The target, an SRPBCC domain-containing protein from Corallococcus, poses a problem of mixed chemistry. Its binding site sets nonpolar side chains among acidic, basic and amide groups, so a binder has to cover greasy surface without stranding polar groups away from water.

Target sequence: MPRPHSLTLQRQLSATAEEAFDFWVNPSKVASWWGPNAGDTSDVRMLDLRVGGKYRVLTHAPNGDTYDFTGEFRALEPGRKVSFTWEIEKSGPSQVTVTFEEQSGGTRLTLVHEGLQSEQDRDGCIDGWNGALDKLEREARQWASGQGEAPAPP

The starting design is a 70-residue minibinder with an acidic leading loop and two arginine-rich helices.

Starting sequence: EDEDEDEDEDEDSDEGRRRRRRRFRRFLRRLRRQYRKNPKKLGPKGRRQWRRFFRMYRRLYRDTFGDDDR

The predicted pose of the binder on its target:
């Protein structure tokens, strides 16, 4: 039986798999890239980092729109996978699974978002995730090149 | 001293699991050092949130890899 709608996106990050995983579970890093628009500001109101733990992110767009994202972690595999349910404004739960595979020069991130109610919702989420992932790629690159000039101590 | 190249070991083998444990522990140590050296304009609330998060991270580490390295 077909599920209503899903999407898959892939990105190459200038980060190790552990660093990429951290961007998805570390509240201060999540806040730096979460949200569909370049100028969004995000506030991680809750993030209970355990399977079954809940999260809530409030995002404020420059145009005044607000978005209330909520969900529950379903899988947490350090450096390999994070999966969680996802709702915006209580729209009904869907599921996002993000995997990280180290490759030469970085980490390949694959995001699968399933259980979307319509093609319109899927297309909107494609746009939203692409906007957020553009920010994530930039933040990961900046972190790798600028935050720790020597990323690992000798 | 420490070679982090893992090319041939299955990630789910005993050696692969020990390597993943070691890599993640090292990552957590680095993360803690960076926060300590650069508090990043954190106020008392921000520091409390960081400590709570880091405690959850260590719990996740323990739940994932166990304590068989103690």
């Amino acid at each position: 039986m077909p599920r209503p709608h899903s999407l898959t996106l892939q990105r190459q990050l200038s980060a190790t798999a552990e660093e990429a995983f951290d961007f998805w579970v570390n509240p201060s890093k999540v806040a730096s890239w979460w949200g569909p628009n370049a100028g969004d500001t995000s506030d991680v109101r809750m993030l209970d980092l355990r399977v079954g733990g809940k999260y809530r992110v409030l995002t404020h767009a420059p145009n005044g729109d607000t978005y209330d994202f909520t969900g529950e972690f379903r899988a947490l595999e350090p450096g390999r996978k994070v999966s969680f349910t996802w709702e915006i404004e209580k729209s009904g739960p869907s599921q996002v699974t993000v995997t990280f595979e180290e490759q030469s020069g970085g980490t390949r991130l694959t995001l699968v978002h399933e259980g979307l109610q319509s093609e319109q919702d899927r297309d909107g989420c494609i746009d939203g995730w692409n906007g957020a992932l553009d920010k994530l790629e930039r933040e990961a690159r900046q972190w790798a090149s600028g935050q720790g000039e020597a990323p690992a101590p000798p | 001293e420490d070679e982090d190249e893992d090319e041939d070991e299955d990630e789910d083998s005993d050696e692969g699991r020990r390597r993943r444990r070691r890599r993640f522990r090292r990552f957590l140590r680095r993360l803690r050092r960076q926060y300590r050296k650069n508090p990043k304009k954190l106020g008392p609330k921000g520091r409390r949130q960081w400590r709570r998060f880091f405690r959850m991270y260590r719990r996740l580490y323990r739940d994932t890899f166990g304590d068989d390295d103690r």

All structures and binding effects here are computed, and confirming them would take experiments. Each round mutates the working design, the best binder so far, and mutations carry forward only where stated.

## Round 1: L60V

Binder L60, in helix 2, rests against a nonpolar patch formed by target F21, L49, L76 and P78. Shortening it to valine leaves predicted binding about the same. V60 no longer reaches F21 but covers the rest of the patch, which appears to suffice.

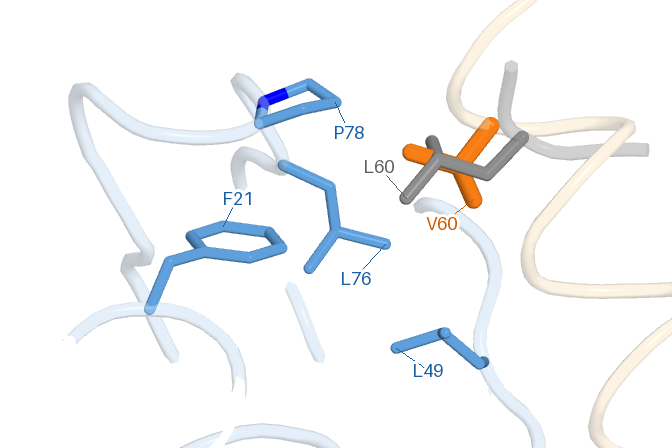
L60V beside target F21, L49, L76 and P78, with the old side chain gray, the new one orange and target residues blue. Only one of the repeated predictions is pictured each time, with dashes for its possible hydrogen bonds; the text counts only contacts that most of the models share.

## Round 2: Q34R

Q34R lengthens a helix 1 side chain that lies against target W143. Predicted binding is essentially unchanged. The arginine keeps that contact, hydrogen-bonds to the W143 backbone and reaches target Q147, so extra contacts need not bring a gain.

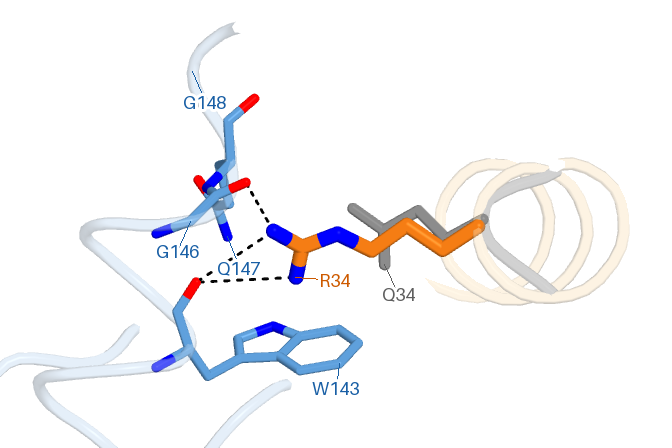
Q34R near target W143, G146, Q147 and G148.

## Round 3: F24L

In helix 1, binder F24 touches target E18, F21 and P78. Exchanging it for leucine is predicted to diminish binding sharply. L24 retains only P78, suggesting that the ring's broad coverage matters with the rest of the binder as it stands.

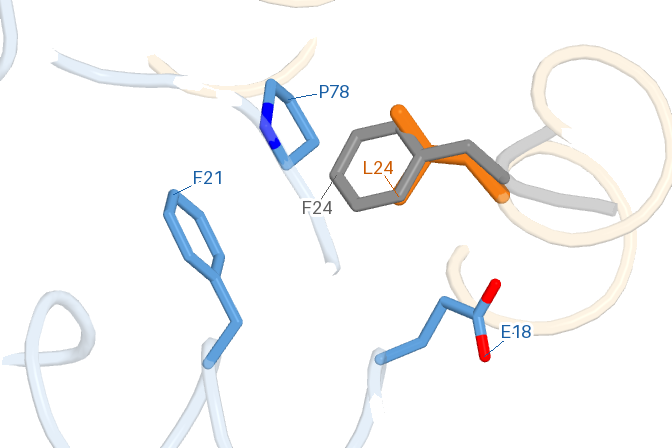
F24L with target E18, F21 and P78.

## Round 4: D6L, L31Q and F53Q

Binder D6, in the loop, has no lasting contact, and L31 in helix 1 grazes target D22, N26 and K29. Binder F53, in helix 2, covers target V25, N26, P27 and L49. Together the mutations are predicted to diminish binding.

Q53 hydrogen-bonds to the V25 backbone but loses L49. The binder shifts, parting its Y57 from target F21. Reduced nonpolar contact may be responsible, though no mutation can be singled out.

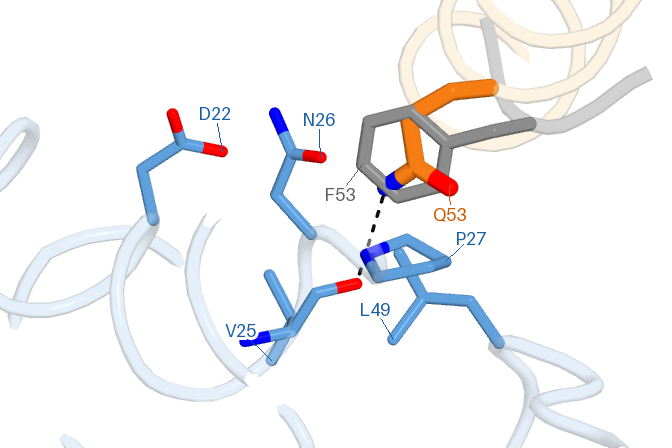
F53Q among target D22, V25, N26, P27 and L49.

## Round 5: F27E

Binder F27, in helix 1, lies across target E18, E19 and D22. A glutamate here is predicted to diminish binding greatly. E27 brings negative charge close to E19 and D22, making repulsion the likely cause. The binder also moves, and its Y57 loses a hydrogen bond to target D22.

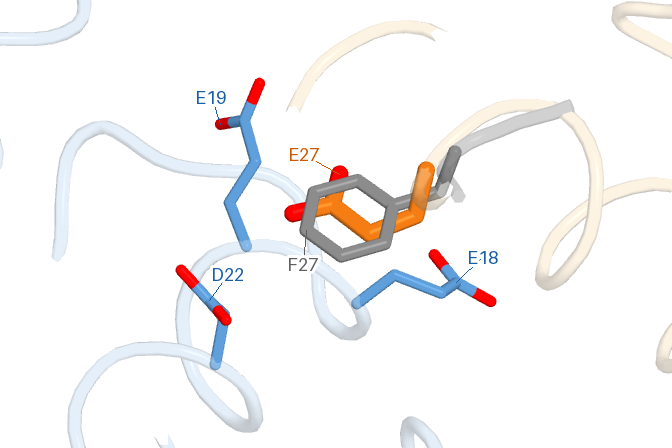
F27E facing target E18, E19 and D22.

## Round 6: L60I

Isoleucine replaces the binder leucine that contacts target F21, L49, L76 and P78. The mutation is predicted to diminish binding. I60 loses F21, but valine did so without penalty, so that loss does not explain the result.

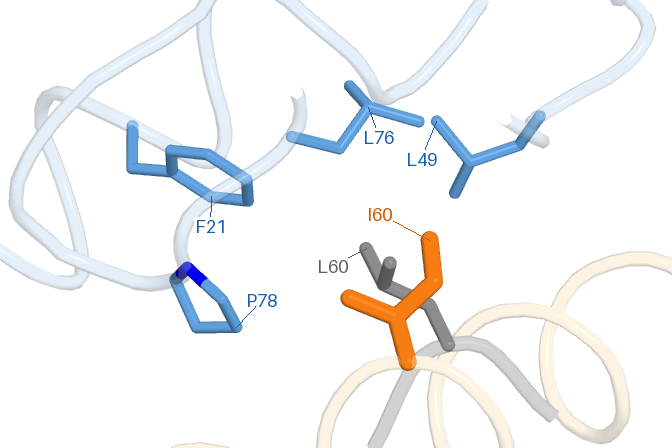
L60I beside target F21, L49, L76 and P78.

## Round 7: E11I

Binder E11, in the loop, forms a salt bridge with target R80. With isoleucine in its place, predicted binding holds about steady. I11 leans against R80 instead, so either the bridge contributes little or packing compensates.

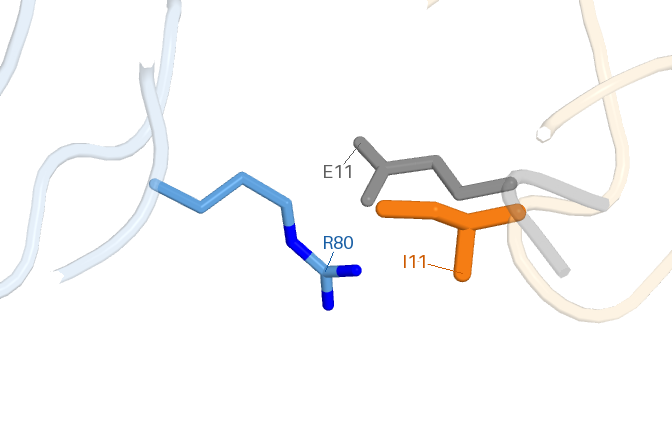
E11I next to target R80.

## Round 8: Q34N

Q34N shortens the binder amide that touches target W143 by one carbon. This is predicted to boost binding, and the variant becomes the working design. N34 makes no lasting contact with the target, so the contacts leave the gain unexplained.

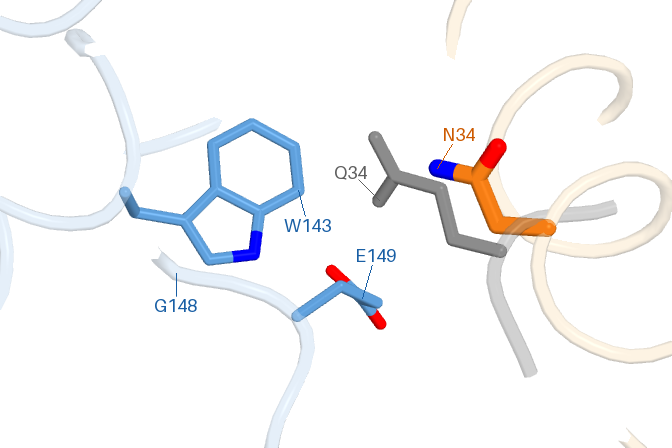
Q34N near target W143, G148 and E149.

## Round 9: D12E, K41I and F53M

In the binder's loops, D12 pairs with target R80 and K41 has no regular partner. Binder F53 sits on target V25, N26 and P27. The combination is predicted to diminish binding.

E12 preserves the salt bridge and I41 stays free, while M53 keeps only N26, and binder F65 leaves target P78. Losing the ring at position 53 is a plausible cause, but it is not tested alone.

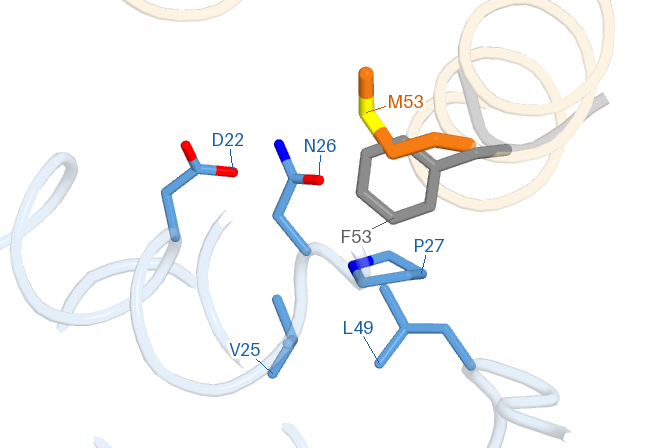
F53M among target D22, V25, N26, P27 and L49.

## Round 10: R20P

Binder R20, in helix 1, lies against target R80 despite their shared positive charge. Substituting proline is predicted to diminish binding. The like-charge contact disappears, but so do the salt bridges from binder D12 to target R80 and binder R30 to target E19. Proline lacks a backbone amide hydrogen and may distort the helix.

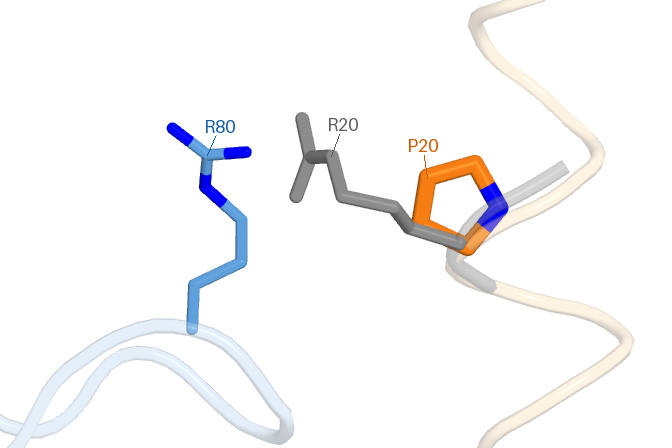
R20P next to target R80.

## Round 11: F27L, N34Q and F53Q

Binder F27 spans target E18, E19 and D22, binder N34 has no stable partner, and binder F53 covers target V25, N26 and P27. Mutating all three is predicted to diminish binding severely.

L27 loses E19, and Q34 only brushes the target. Q53 again bonds to the V25 backbone but packs only against P27. Removing two rings may be costly, although the reversal of Q34N clouds the attribution.

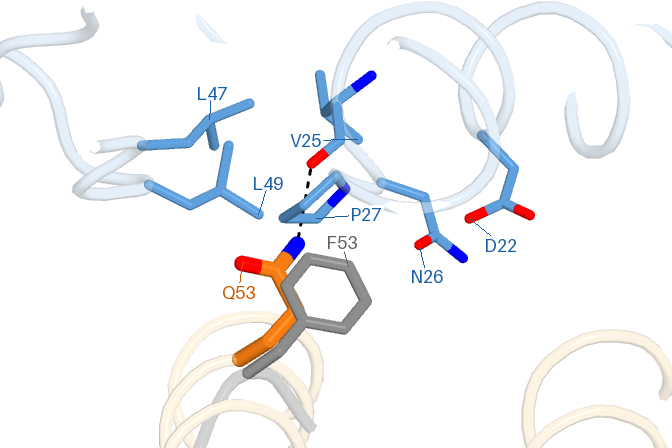
F53Q with target D22, V25, N26, P27, L47 and L49.

## Round 12: E11Q, F53M and Y57F

Binder E11 pairs with target R80, and binder F53 meets target V25, N26 and P27. In helix 2, binder Y57 touches target F21, V25 and L49 and hydrogen-bonds to D22. These mutations are predicted to diminish binding greatly.

No reliable bound arrangement emerges, so new contacts cannot be assigned. Losing a charge, a ring and a hydroxyl at once may remove too much support.

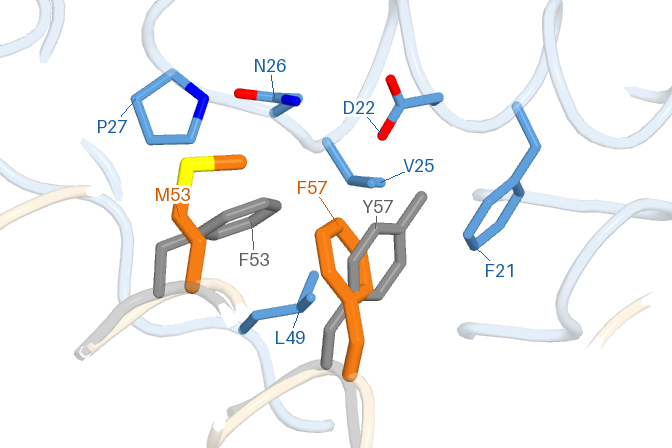
Y57F and F53M, laid onto the earlier design's pose, with target F21, D22, V25, N26, P27 and L49.

## Round 13: L31S, L60M and F65E

Binder L31 skims target D22 and N26, binder L60 occupies the nonpolar patch, and binder F65 in helix 2 adjoins target P78. The set is predicted to diminish binding steeply, and the binder's placement becomes uncertain. Stripping nonpolar side chains could weaken the interface or the binder's own fold, but the effects cannot be separated.

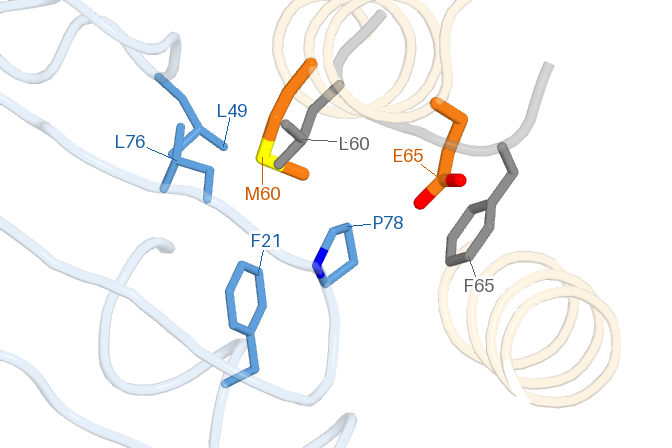
L60M and F65E with target F21, L49, L76 and P78.

## Round 14: L60K

L60K puts a charged side chain where leucine meets target F21, L49, L76 and P78. It is predicted to diminish binding drastically, and the complex cannot be modelled with confidence. The likely reason is the cost of taking lysine's charge out of water and into nonpolar surroundings.

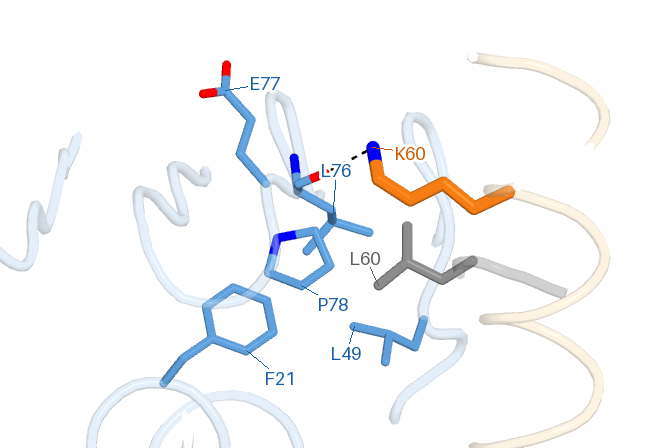
L60K with target F21, L49, L76, E77 and P78.

## Round 15: D6R

D6R reverses the charge of a binder loop residue with no persistent target contact. Predicted binding hardly moves. R6 finds no partner either, consistent with a position outside the interface.

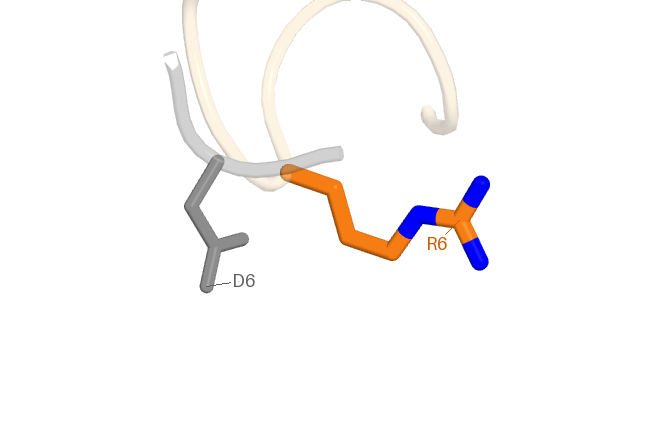
D6R, with the old binder laid onto the new pose and no target residue near enough to draw.

## Round 16: E1Q, F24V and F53H

Binder E1 is free of the target, binder F24 contacts target E18, F21 and P78, and binder F53 contacts target V25, N26 and P27. The trio is predicted to boost binding, and all three mutations enter the working design.

Q1 stays free and V24 keeps only P78. H53 preserves the old ring's contacts and adds a hydrogen bond to target D22, while binder Y57 trades D22 and V25 for target P78. Binder Q49 now reaches target P27, and binder R52 bonds to the backbone of target L47.

This rearrangement may offset the lost coverage at position 24 that seemed so costly with F24L. Histidine's polar ring plausibly suits the site, but the credit belongs to the set.

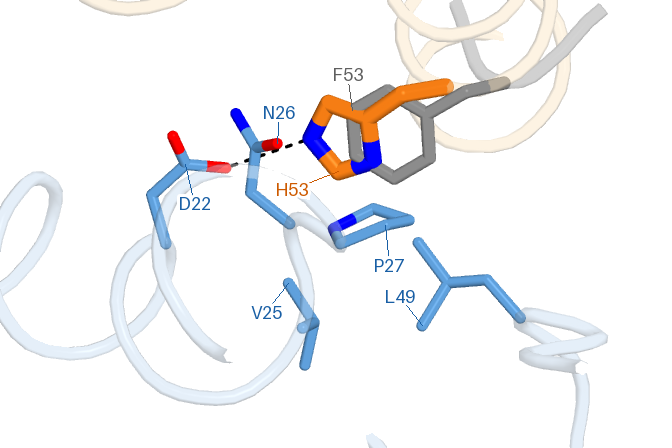
F53H among target D22, V25, N26, P27 and L49.

## Round 17: Q49G

Binder Q49, in helix 2, rests on target P27. Removing its side chain is predicted to diminish binding sharply. G49 makes no lasting contact, and glycine's flexibility may also loosen the helix one turn from binder H53.

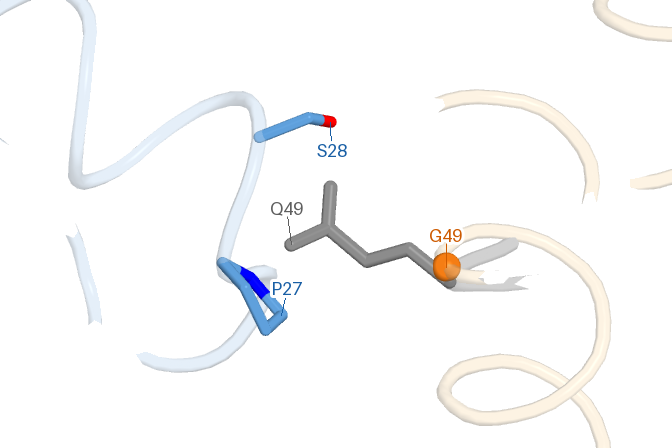
Q49G near target P27 and S28.

## Round 18: V24W, Y61L and T64N

Binder V24 and, in helix 2, T64 both touch target P78, while binder Y61 has no steady partner. Changing them together is predicted to diminish binding greatly.

W24 reaches target F21 as well as P78, L61 remains unengaged, and N64 merely grazes target R50. The binder adopts a different pose, perhaps through crowding by tryptophan or altered packing between its helices.

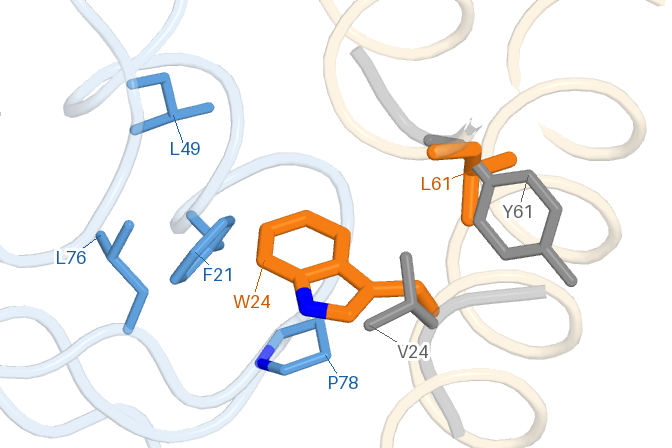
V24W and Y61L, with the old binder laid onto the new pose, beside target F21, L49, L76 and P78.

## What the predictions favor

The best design comes from round 16 and carries E1Q, F24V, Q34N and F53H. It is predicted to bind better than the start, with a confidently modelled interface.

Final sequence: QDEDEDEDEDEDSDEGRRRRRRRVRRFLRRLRRNYRKNPKKLGPKGRRQWRRHFRMYRRLYRDTFGDDDR

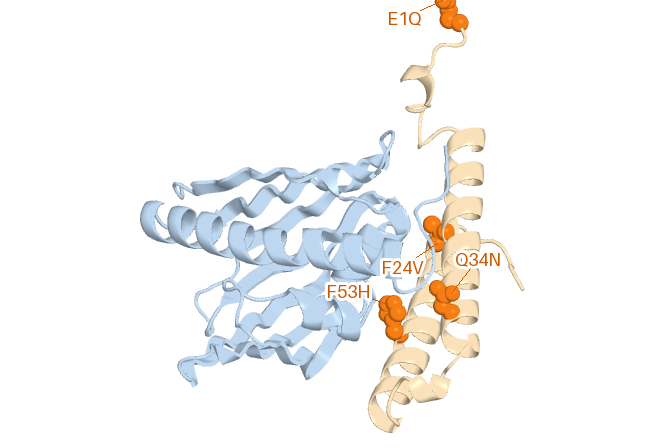
The final complex, with the target pale blue, the binder pale orange and side chains that differ from the start as orange spheres.

The predictions favor nonpolar cover for target F21, L49, L76 and P78. Binder position 60 supplies it with leucine or valine, supported by Y57, V24 and T64, whereas isoleucine fares worse and lysine far worse. Along target E18, E19 and D22, they favor phenylalanine over an acid at binder position 27.

Near target P27, they favor keeping binder Q49 and a ring at position 53, where histidine can also hydrogen-bond to target D22, though all evidence on position 53 comes from combined mutations. A small residue at binder position 24 succeeds only alongside H53 and Q1, and asparagine is preferred at 34 for reasons the contacts do not reveal.

Salt bridges from binder R23 to target E18 and E102, and from the acidic loop to target R80, complete the modelled interface, although binder E11 is replaceable. The changes to avoid are charge in the nonpolar patch, an acid facing the target's acids, proline at binder position 20 and glycine at 49.